The starting design is a 117-residue nanobody modelled against a bacterial DUF3224 domain-containing protein. Its three binding loops, CDR1, CDR2 and CDR3, lie across the target's strands and reach into the neighbouring loops.

Target sequence: MSTSATGQFDTISWDEHPFGEANGGSKLARATVTNVFRGDIEGRGTLEYLMVYHDDESATFIGLEQVVGRLADREGSFVLQHSGTYRDSVATGTWTVVPGSGTGDLSGLTGEGSFEARHGQPATYTLRLTLD

Starting nanobody: EVQLVESGGGLVQPGGSLRLSCAASGGTLSIYTVGWFRQAPGKEREFVAAIVFFYEVTAYADSVKGRFTISADNSKNTAYLQMNSLKPEDTAVYYCAKGYGDDFADWGQGTLVTVSS

Structure prediction before any mutation:
């Protein structure tokens, strides 16, 4: 069964530390982030990002986010793999539900989606999800 | 290059309030963490507050929690430090800084806050 999930999330904590420098002065950093999900997903995400800050004030990031909560009437957890960019005051990313990561009523969850974030606004997301 | 200019310091009585501003020019603050630090005479510079500008996520030193509020105004490219219930111990030169995460690489010149009767 396939379904669509949409909503918003707010970032409520961001603990970031540089860990290296690339050739040309780019900086490498990691961040531990907490997100609160609303809409079709209701829950809390704990996210670890790895980021490259480029010398043009853009960034590239990857991460893993464990979301604990509810999708409609289904309670459990799952892991989102993040890949994305920050450019021109907009963060955008794509998500893949890590196969085999679902627990509880979300066991067998798979899917993919995206998010967009802008300053001063909750981020918006869309996921296309499949339960086996 | 982004340049930071602090303003809003001055002389205030204990229990009073001040708002410090940190205005940026030459680029946007959007990607950075902005922090406020202070240095009292004879002491090392200490952390006061920080804001992850894009997400407006904040952190505070224990000594100012509940009394100081850091905020961001993207339209003015400015961070603020609202300081309430000021104590003589808050007397210091206050510095604004920016960087990626907690790596604050660029600093303003400072603004003096004196809390005295």
């Amino acid at each position: 069964m396939s379904t669509s999930a949409t909503g918003q999330f707010d970032t409520i904590s961001w603990d970031e530390h540089p860990f290296g420098e690339a050739n040309g002065g780019s900086k490498l950093a990691r961040a531990t982030v907490t997100n609160v999900f609303r809409g079709d997903i209701e829950g809390r995400g704990t996210l670890e990002y790895l980021m490259v800050y480029h010398d043009d004030e853009s960034a590239t990031f990857i991460g893993l986010e464990q979301v604990v909560g509810r999708l409609a009437d289904r309670e459990g957890s799952f892991v989102l793999q993040h890949s994305g960019t920050y450019r021109d005051s907009v963060a955008t990313g794509t998500w893949t539900v890590v196969p085999g990561s679902g627990t509880g009523d979300l066991s067998g969850l798979t899917g993919e989606g995206s998010f967009e974030a802008r300053h001063g606004q909750p981020a918006t997301y869309t996921l296309r999800l499949t339960l086996d | 290059e982004v340049q930071l200019v602090e303003s809003g310091g001055g002389l205030v009585q204990p229990g009073g309030s001040l708002r410090l501003s940190c205005a940026a020019s030459g680029g946007t603050l959007s990607i950075y963490t902005v922090g406020w630090f202070r240095q009292a005479p004879g002491k090392e510079r200490e952390f006061v507050a920080a804001i992850v500008f894009f997400y407006e996520v904040t952190a505070y030193a224990d000594s100012v929690k509940g009394r100081f509020t850091i905020s961001a105004d993207n339209s003015k490219n400015t961070a603020y430090l609202q300081m309430n219930s000021l104590k003589p111990e808050d007397t210091a030169v206050y510095y604004c800084a920016k960087g990626y995460g907690d790596d604050f690489a660029d600093w303003g010149q400072g603004t003096l806050v004196t809390v005295s009767s």

Residues are numbered sequentially along each chain, not by an antibody scheme. In CDR1, I31 sits among target Y53, E57, S58 and Y86. In CDR2, F54 lies between target Y86 and H119, while Y55 and V57 cover the target strand from T11 to W14. CDR3 meets target E16 to P18, K27 and Y53.

Every structure and outcome here comes from computation, and none has been confirmed by experiment. Each mutant is made from and compared with the parent, meaning the best design so far.

The first mutant combines F54->L in CDR2 with Y100->K in CDR3 and ranks about level with the parent, which stays in place. L54 keeps target Y86, R118 and H119 but gives up S89, A91 and A117. K100 lies against target K27 and Y53, as the tyrosine does. Small gains in CDR1, including a backbone hydrogen bond from T28 to target E57, may offset the losses.

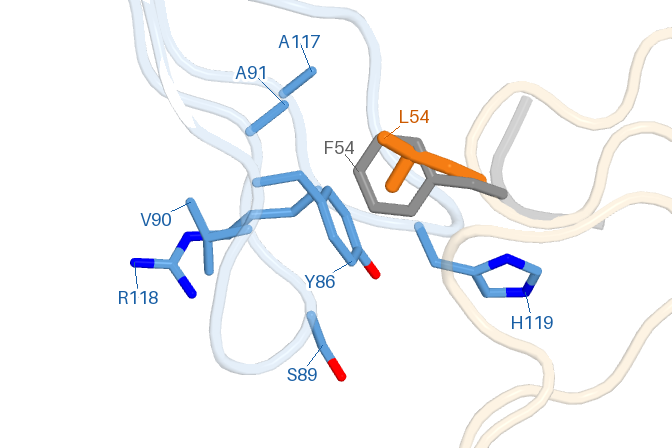
Binder F54->L near target Y86, A117 and H119, with the old side chain gray, the new one orange and target residues blue. Here and below, any dashes link polar atoms that lie close in one sampled model; the text follows the consensus of the predictions, so the two can differ.

With I31->W in CDR1 and F54->T in CDR2, the design is predicted to bind far worse. No reliable placement emerges, so the new contacts are unknown. Both original side chains touch target Y86. Tryptophan may crowd that site while the small, polar threonine leaves it poorly covered, but their effects cannot be separated.

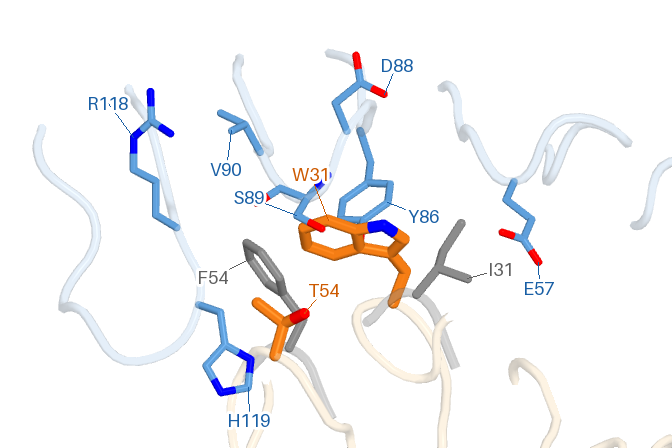
Binder I31->W and F54->T laid onto the parent's pose, near target E57, Y86 and H119.

S30->T, E56->L and D102->Y, one substitution in each loop, weaken the modelled interaction. Binder position 30 trades hydrogen bonds with target Y86 and S89 for packing against S89 and H119. L56 still touches target H119 but cannot hydrogen-bond through its side chain, and Y102 keeps its backbone pairing with target E16 while losing the bond to H17. New backbone bonds from binder F54 to target H119 and G120 apparently do not make up the difference.

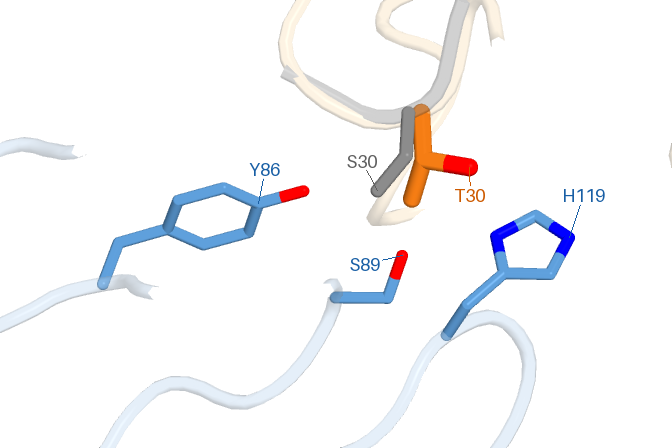
Binder S30->T beside target Y86, S89 and H119.

The mutant carrying T28->I in CDR1, F54->H in CDR2 and G101->L in CDR3 ranks far lower and cannot be positioned with confidence. In the parent, T28 only grazes target E57, F54 is surrounded by target residues, and G101 makes a backbone hydrogen bond to target E16. A more polar ring at 54 could pack less well, and leucine could restrict a loop shape that glycine allows.

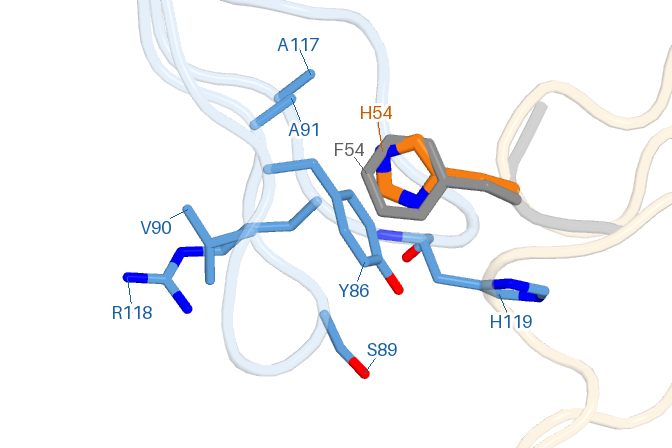
Binder F54->H laid onto the parent's pose, among target Y86, A91, A117 and H119.

Pairing Y32->L in CDR1 with F53->I in CDR2 makes the modelled interaction much weaker, and the pose becomes uncertain. The parent's Y32 packs against target E57 and hydrogen-bonds to it, while F53 rests on target H119 and bonds to it through the backbone. The replacements lack flat rings, and leucine lacks the hydroxyl, either of which might matter.

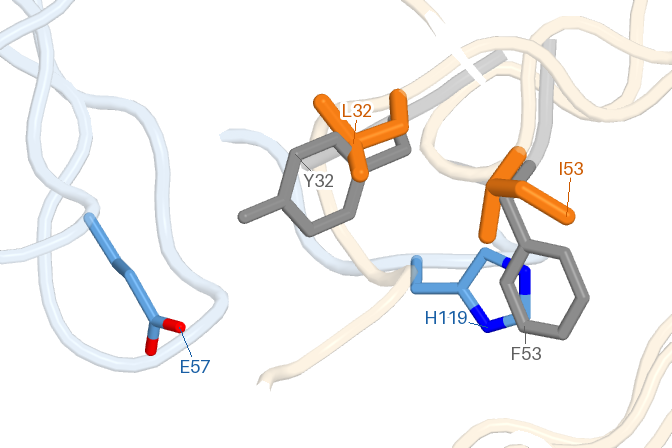
Binder Y32->L and F53->I with target E57 and H119.

Next come F54->L and V57->I in CDR2 with Y100->F in CDR3, which together rank far lower. The parent uses F54 around target Y86 and H119, V57 along T11 to W14, and Y100 against K27 and Y53. Each substitution is conservative, yet disturbing these separate patches at once may be too much. Without a dependable pose, the contacts cannot settle the cause.

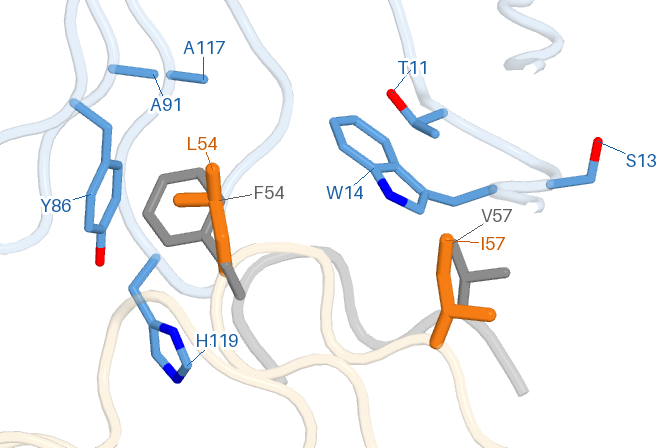
Binder F54->L and V57->I near target T11, W14, Y86 and H119.

Y55->M in CDR2 and D102->S in CDR3 give a mutant predicted to bind worse. Both positions keep their partners: M55 touches target T11 and W14, and S102 bonds to target E16 and H17. The visible losses are in CDR1, where the hydrogen bonds from S30 to target S89 and from Y32 to target E57 disappear. A small shift in seating is possible, since the local contacts do not explain the drop.

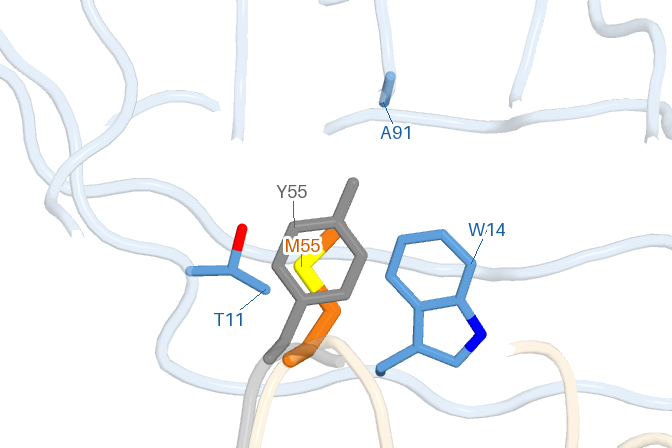
Binder Y55->M beside target T11, W14 and A91.

The ranking falls steeply with F53->H in CDR2 and D102->G in CDR3, and the model finds no convincing arrangement. In the parent, F53 lies against target H119, while D102 pairs backbone to backbone with target E16 and bonds to H17. Glycine has no side chain and may loosen this stretch, while histidine may be a poorer packing partner than phenylalanine.

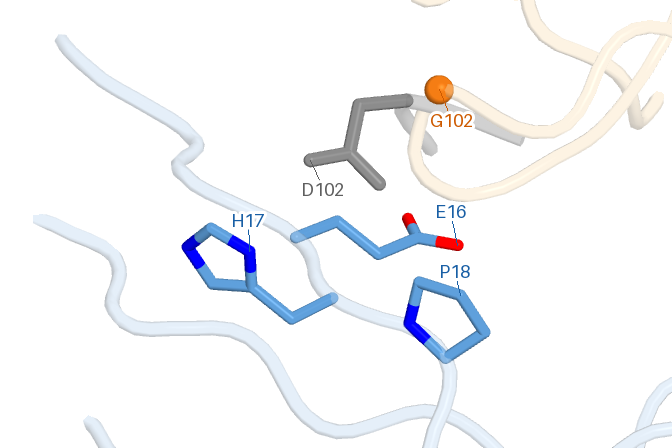
Binder D102->G alongside target E16, H17 and P18.

I31->F in CDR1 together with V57->Y in CDR2 is predicted to bind much worse. The parent has compact, branched side chains here, I31 between target Y53 and Y86 and V57 on the T11 to W14 strand. Aromatic rings may be too bulky at one or both sites, although the mutant's placement is too uncertain to show this.

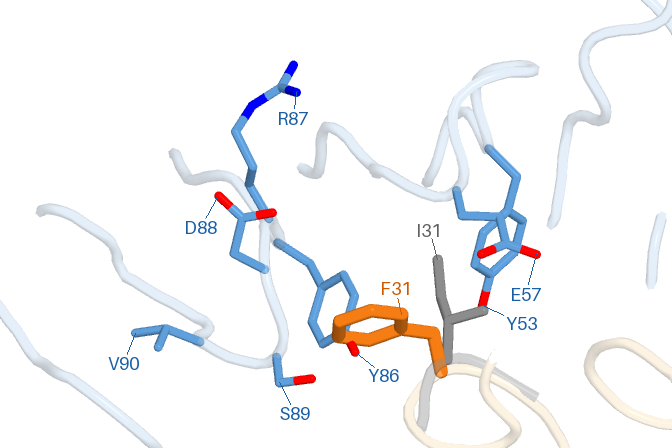
Binder I31->F laid onto the parent's pose, near target Y53, E57 and Y86.

With Y55->V and V57->I, both in CDR2, the modelled interaction gets stronger, and this mutant becomes the parent. V55 retains target T11 and W14, and I57 retains T11 through W14. Binder T28 also gains packing and a backbone hydrogen bond with target E57. Isoleucine's extra carbon may improve the fit, but V57->I also appears in an earlier mutant that ranks far lower, so the accompanying substitutions matter.

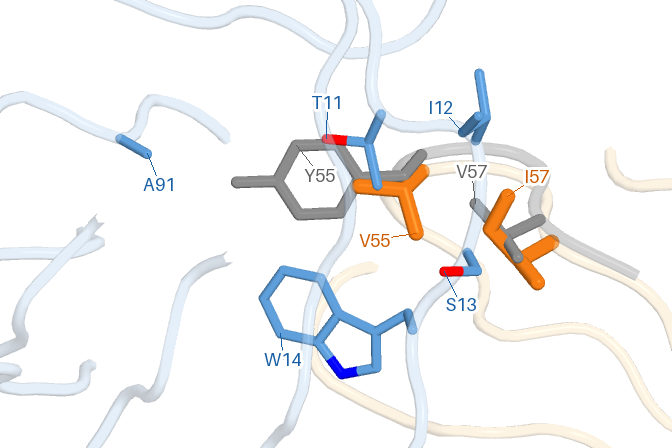
Binder Y55->V and V57->I against target T11, I12, S13 and W14.

Adding I31->L in CDR1 and A105->E in CDR3 ranks higher, and both are carried forward. L31 keeps target Y53, E57, S58 and Y86 and also reaches A59. Where alanine has no lasting contact, E105 forms a salt bridge with target K27, though it also approaches the negatively charged E21. The charge pair, leucine's different branching or both could account for the gain.

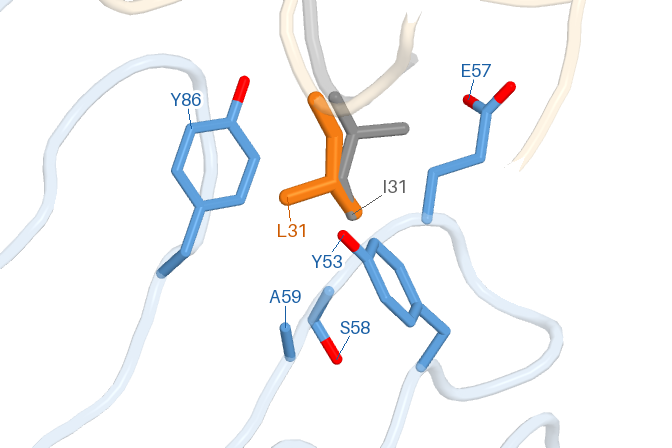
Binder I31->L among target Y53, E57, S58, A59 and Y86.

A mutant with S30->D, V55->F and Y100->L, one in each loop, is predicted to bind better and takes over as parent. D30 keeps serine's hydrogen bond to target Y86, packs against that ring and adds a bond to H119, a natural partner for a carboxylate. F55 covers target T11 and W14, as valine does. L100 holds target K27 and Y53 and adds E16 and P18, plausibly fitting against their nonpolar carbons. These gains seem to outweigh some lost packing, including binder L31 on target A59 and binder F54 on target A91.

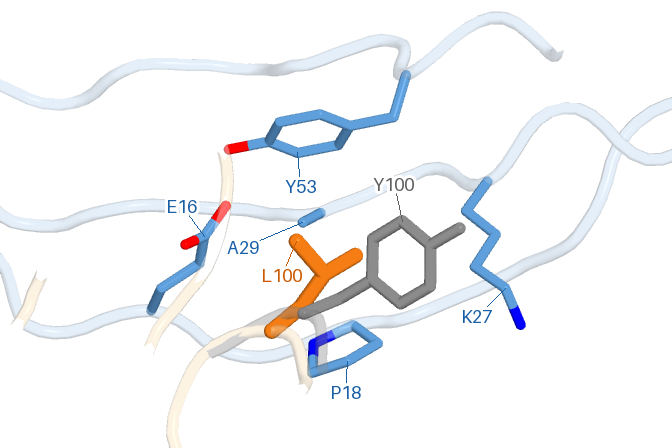
Binder Y100->L among target E16, P18, K27 and Y53.

F54->L and I57->F, both in CDR2, greatly weaken the modelled interaction and leave no trustworthy pose. The parent's F54 contacts target Y86 and A117 to H119 and pairs with the backbone of G120, while I57 lies on target T11 to S13. Because F54->L is tolerated in the first mutant, suspicion falls on the ring at 57, though that comparison involves a different parent and companion substitution.

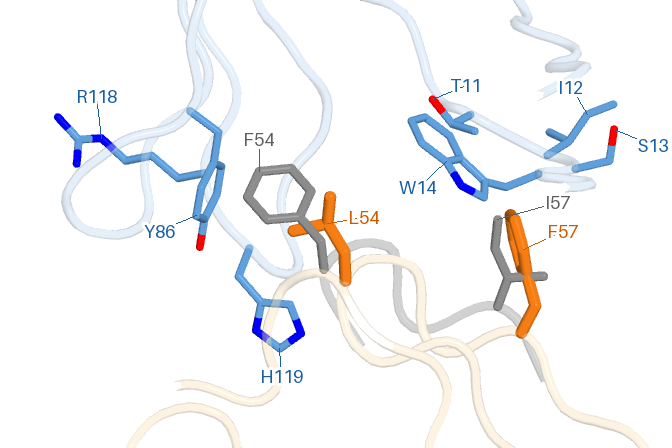
Binder F54->L and I57->F near target T11 to W14, Y86 and H119.

Combining T28->S and L31->Y in CDR1 with E56->G in CDR2 ranks far lower. S28 keeps the backbone bond to target E57 but loses the packing, and Y31 touches the same target residues as leucine. G56 gives up glutamate's hydrogen bond to target H119 and its packing on H119 and G120. That is the clearest loss, although tyrosine's bulk may contribute.

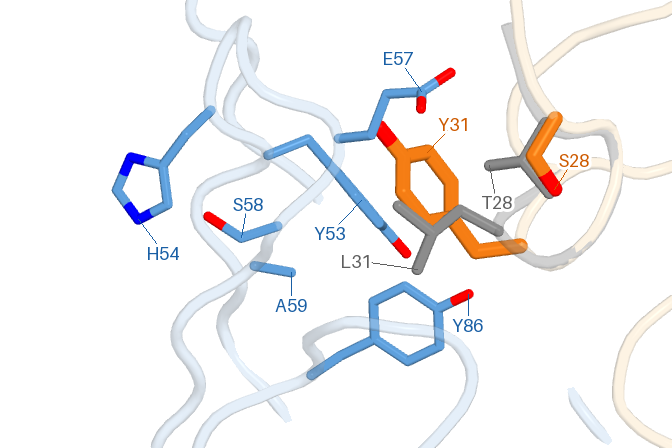
Binder T28->S and L31->Y near target Y53, E57 and Y86.

Predicted binding gets worse with L31->F in CDR1 and E105->Y in CDR3. F31 adds target S58 and A59 to leucine's contacts, while Y105 replaces the salt bridge to target K27 with a hydrogen bond. The missing charge or an awkward fit of the ring at 31 could be responsible. Touching more residues does not guarantee a higher rank.

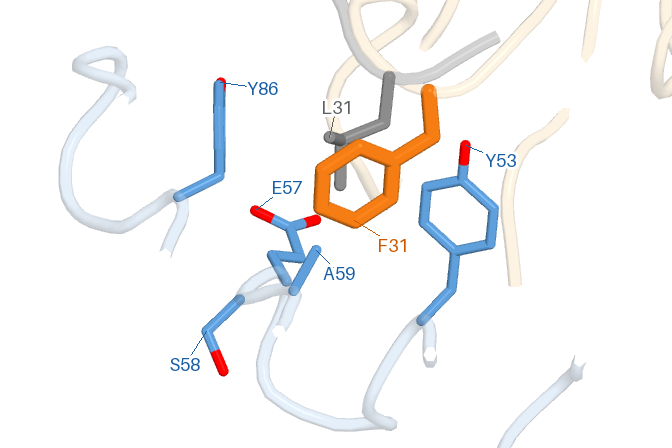
Binder L31->F among target Y53, E57, S58, A59 and Y86.

F53->Y in CDR2 plus G101->A in CDR3 ranks below the parent. The new tyrosine preserves the packing and backbone bond with target H119, and A101 now rests against target E16, which glycine only brushes. Binder D103 loses contact with target P18, perhaps because CDR3 shifts, but the contacts otherwise offer little explanation.

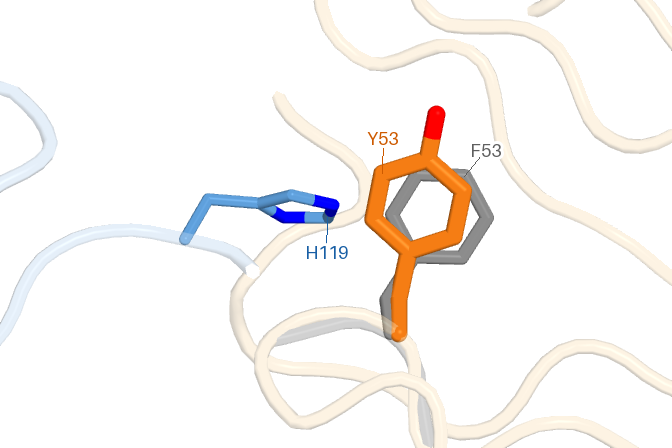
Binder F53->Y beside target H119.

With L31->V in CDR1 and L100->P in CDR3, the modelled interaction gets much weaker. The shorter V31 keeps target Y53 and Y86 but no longer reaches E57. P100 retains only target Y53, losing E16, P18 and K27, probably because proline lacks leucine's reach and constrains the backbone. Hydrogen bonds regained by binder G101 and D102 to target E16 and H17 do not appear to compensate.

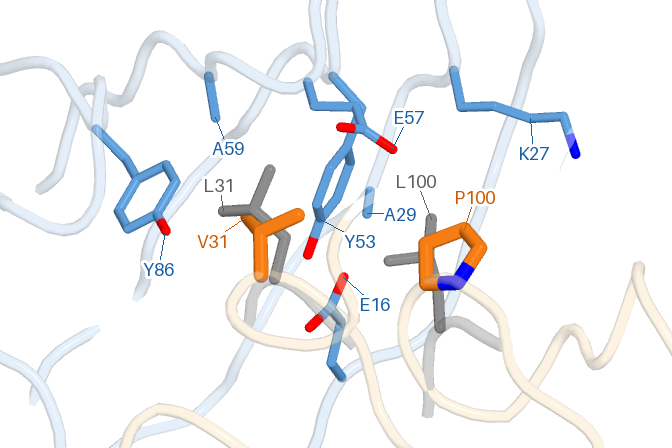
Binder L31->V and L100->P near target E16, K27, Y53, E57 and Y86.

The best design overall carries S30->D, I31->L, Y55->F, V57->I, Y100->L and A105->E relative to the start. It ranks far higher than the starting nanobody, and its interface is predicted with confidence.

Final nanobody: EVQLVESGGGLVQPGGSLRLSCAASGGTLDLYTVGWFRQAPGKEREFVAAIVFFFEITAYADSVKGRFTISADNSKNTAYLQMNSLKPEDTAVYYCAKGLGDDFEDWGQGTLVTVSS

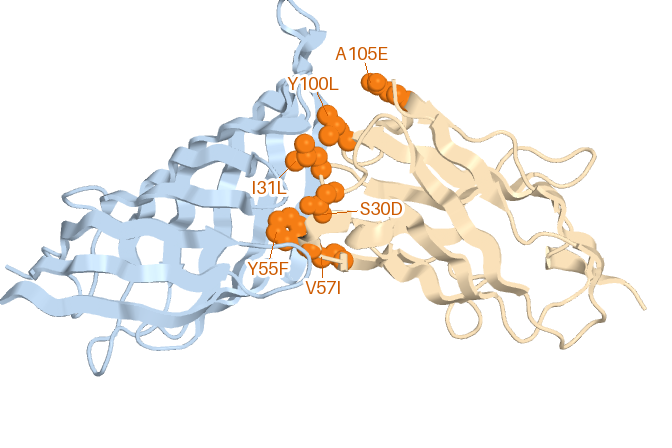
The final complex, with the target pale blue, the binder pale orange and side chains that differ from the start shown as orange spheres.

Because the substitutions come in groups, preferences at single positions remain inferences. The predictions favor medium-sized aliphatic side chains at three binder sites: leucine at 31 against target Y53, E57 and Y86, isoleucine at 57 along target T11 to S13, and leucine at 100 against target E16, P18, K27 and Y53. They favor keeping binder F53 and F54 around target H119, while position 55 accepts either valine or phenylalanine over target T11 and W14.

Around this packing, the predictions favor acidic side chains with specific partners: binder D30 for target Y86 and H119, E56 for H119, and E105 for K27. The binder changes to avoid, seen only in lower-ranking mutants, include aromatic rings at 31 or 57, polar replacements at 54, proline at 100, and removal of the glutamate at 56 or 105.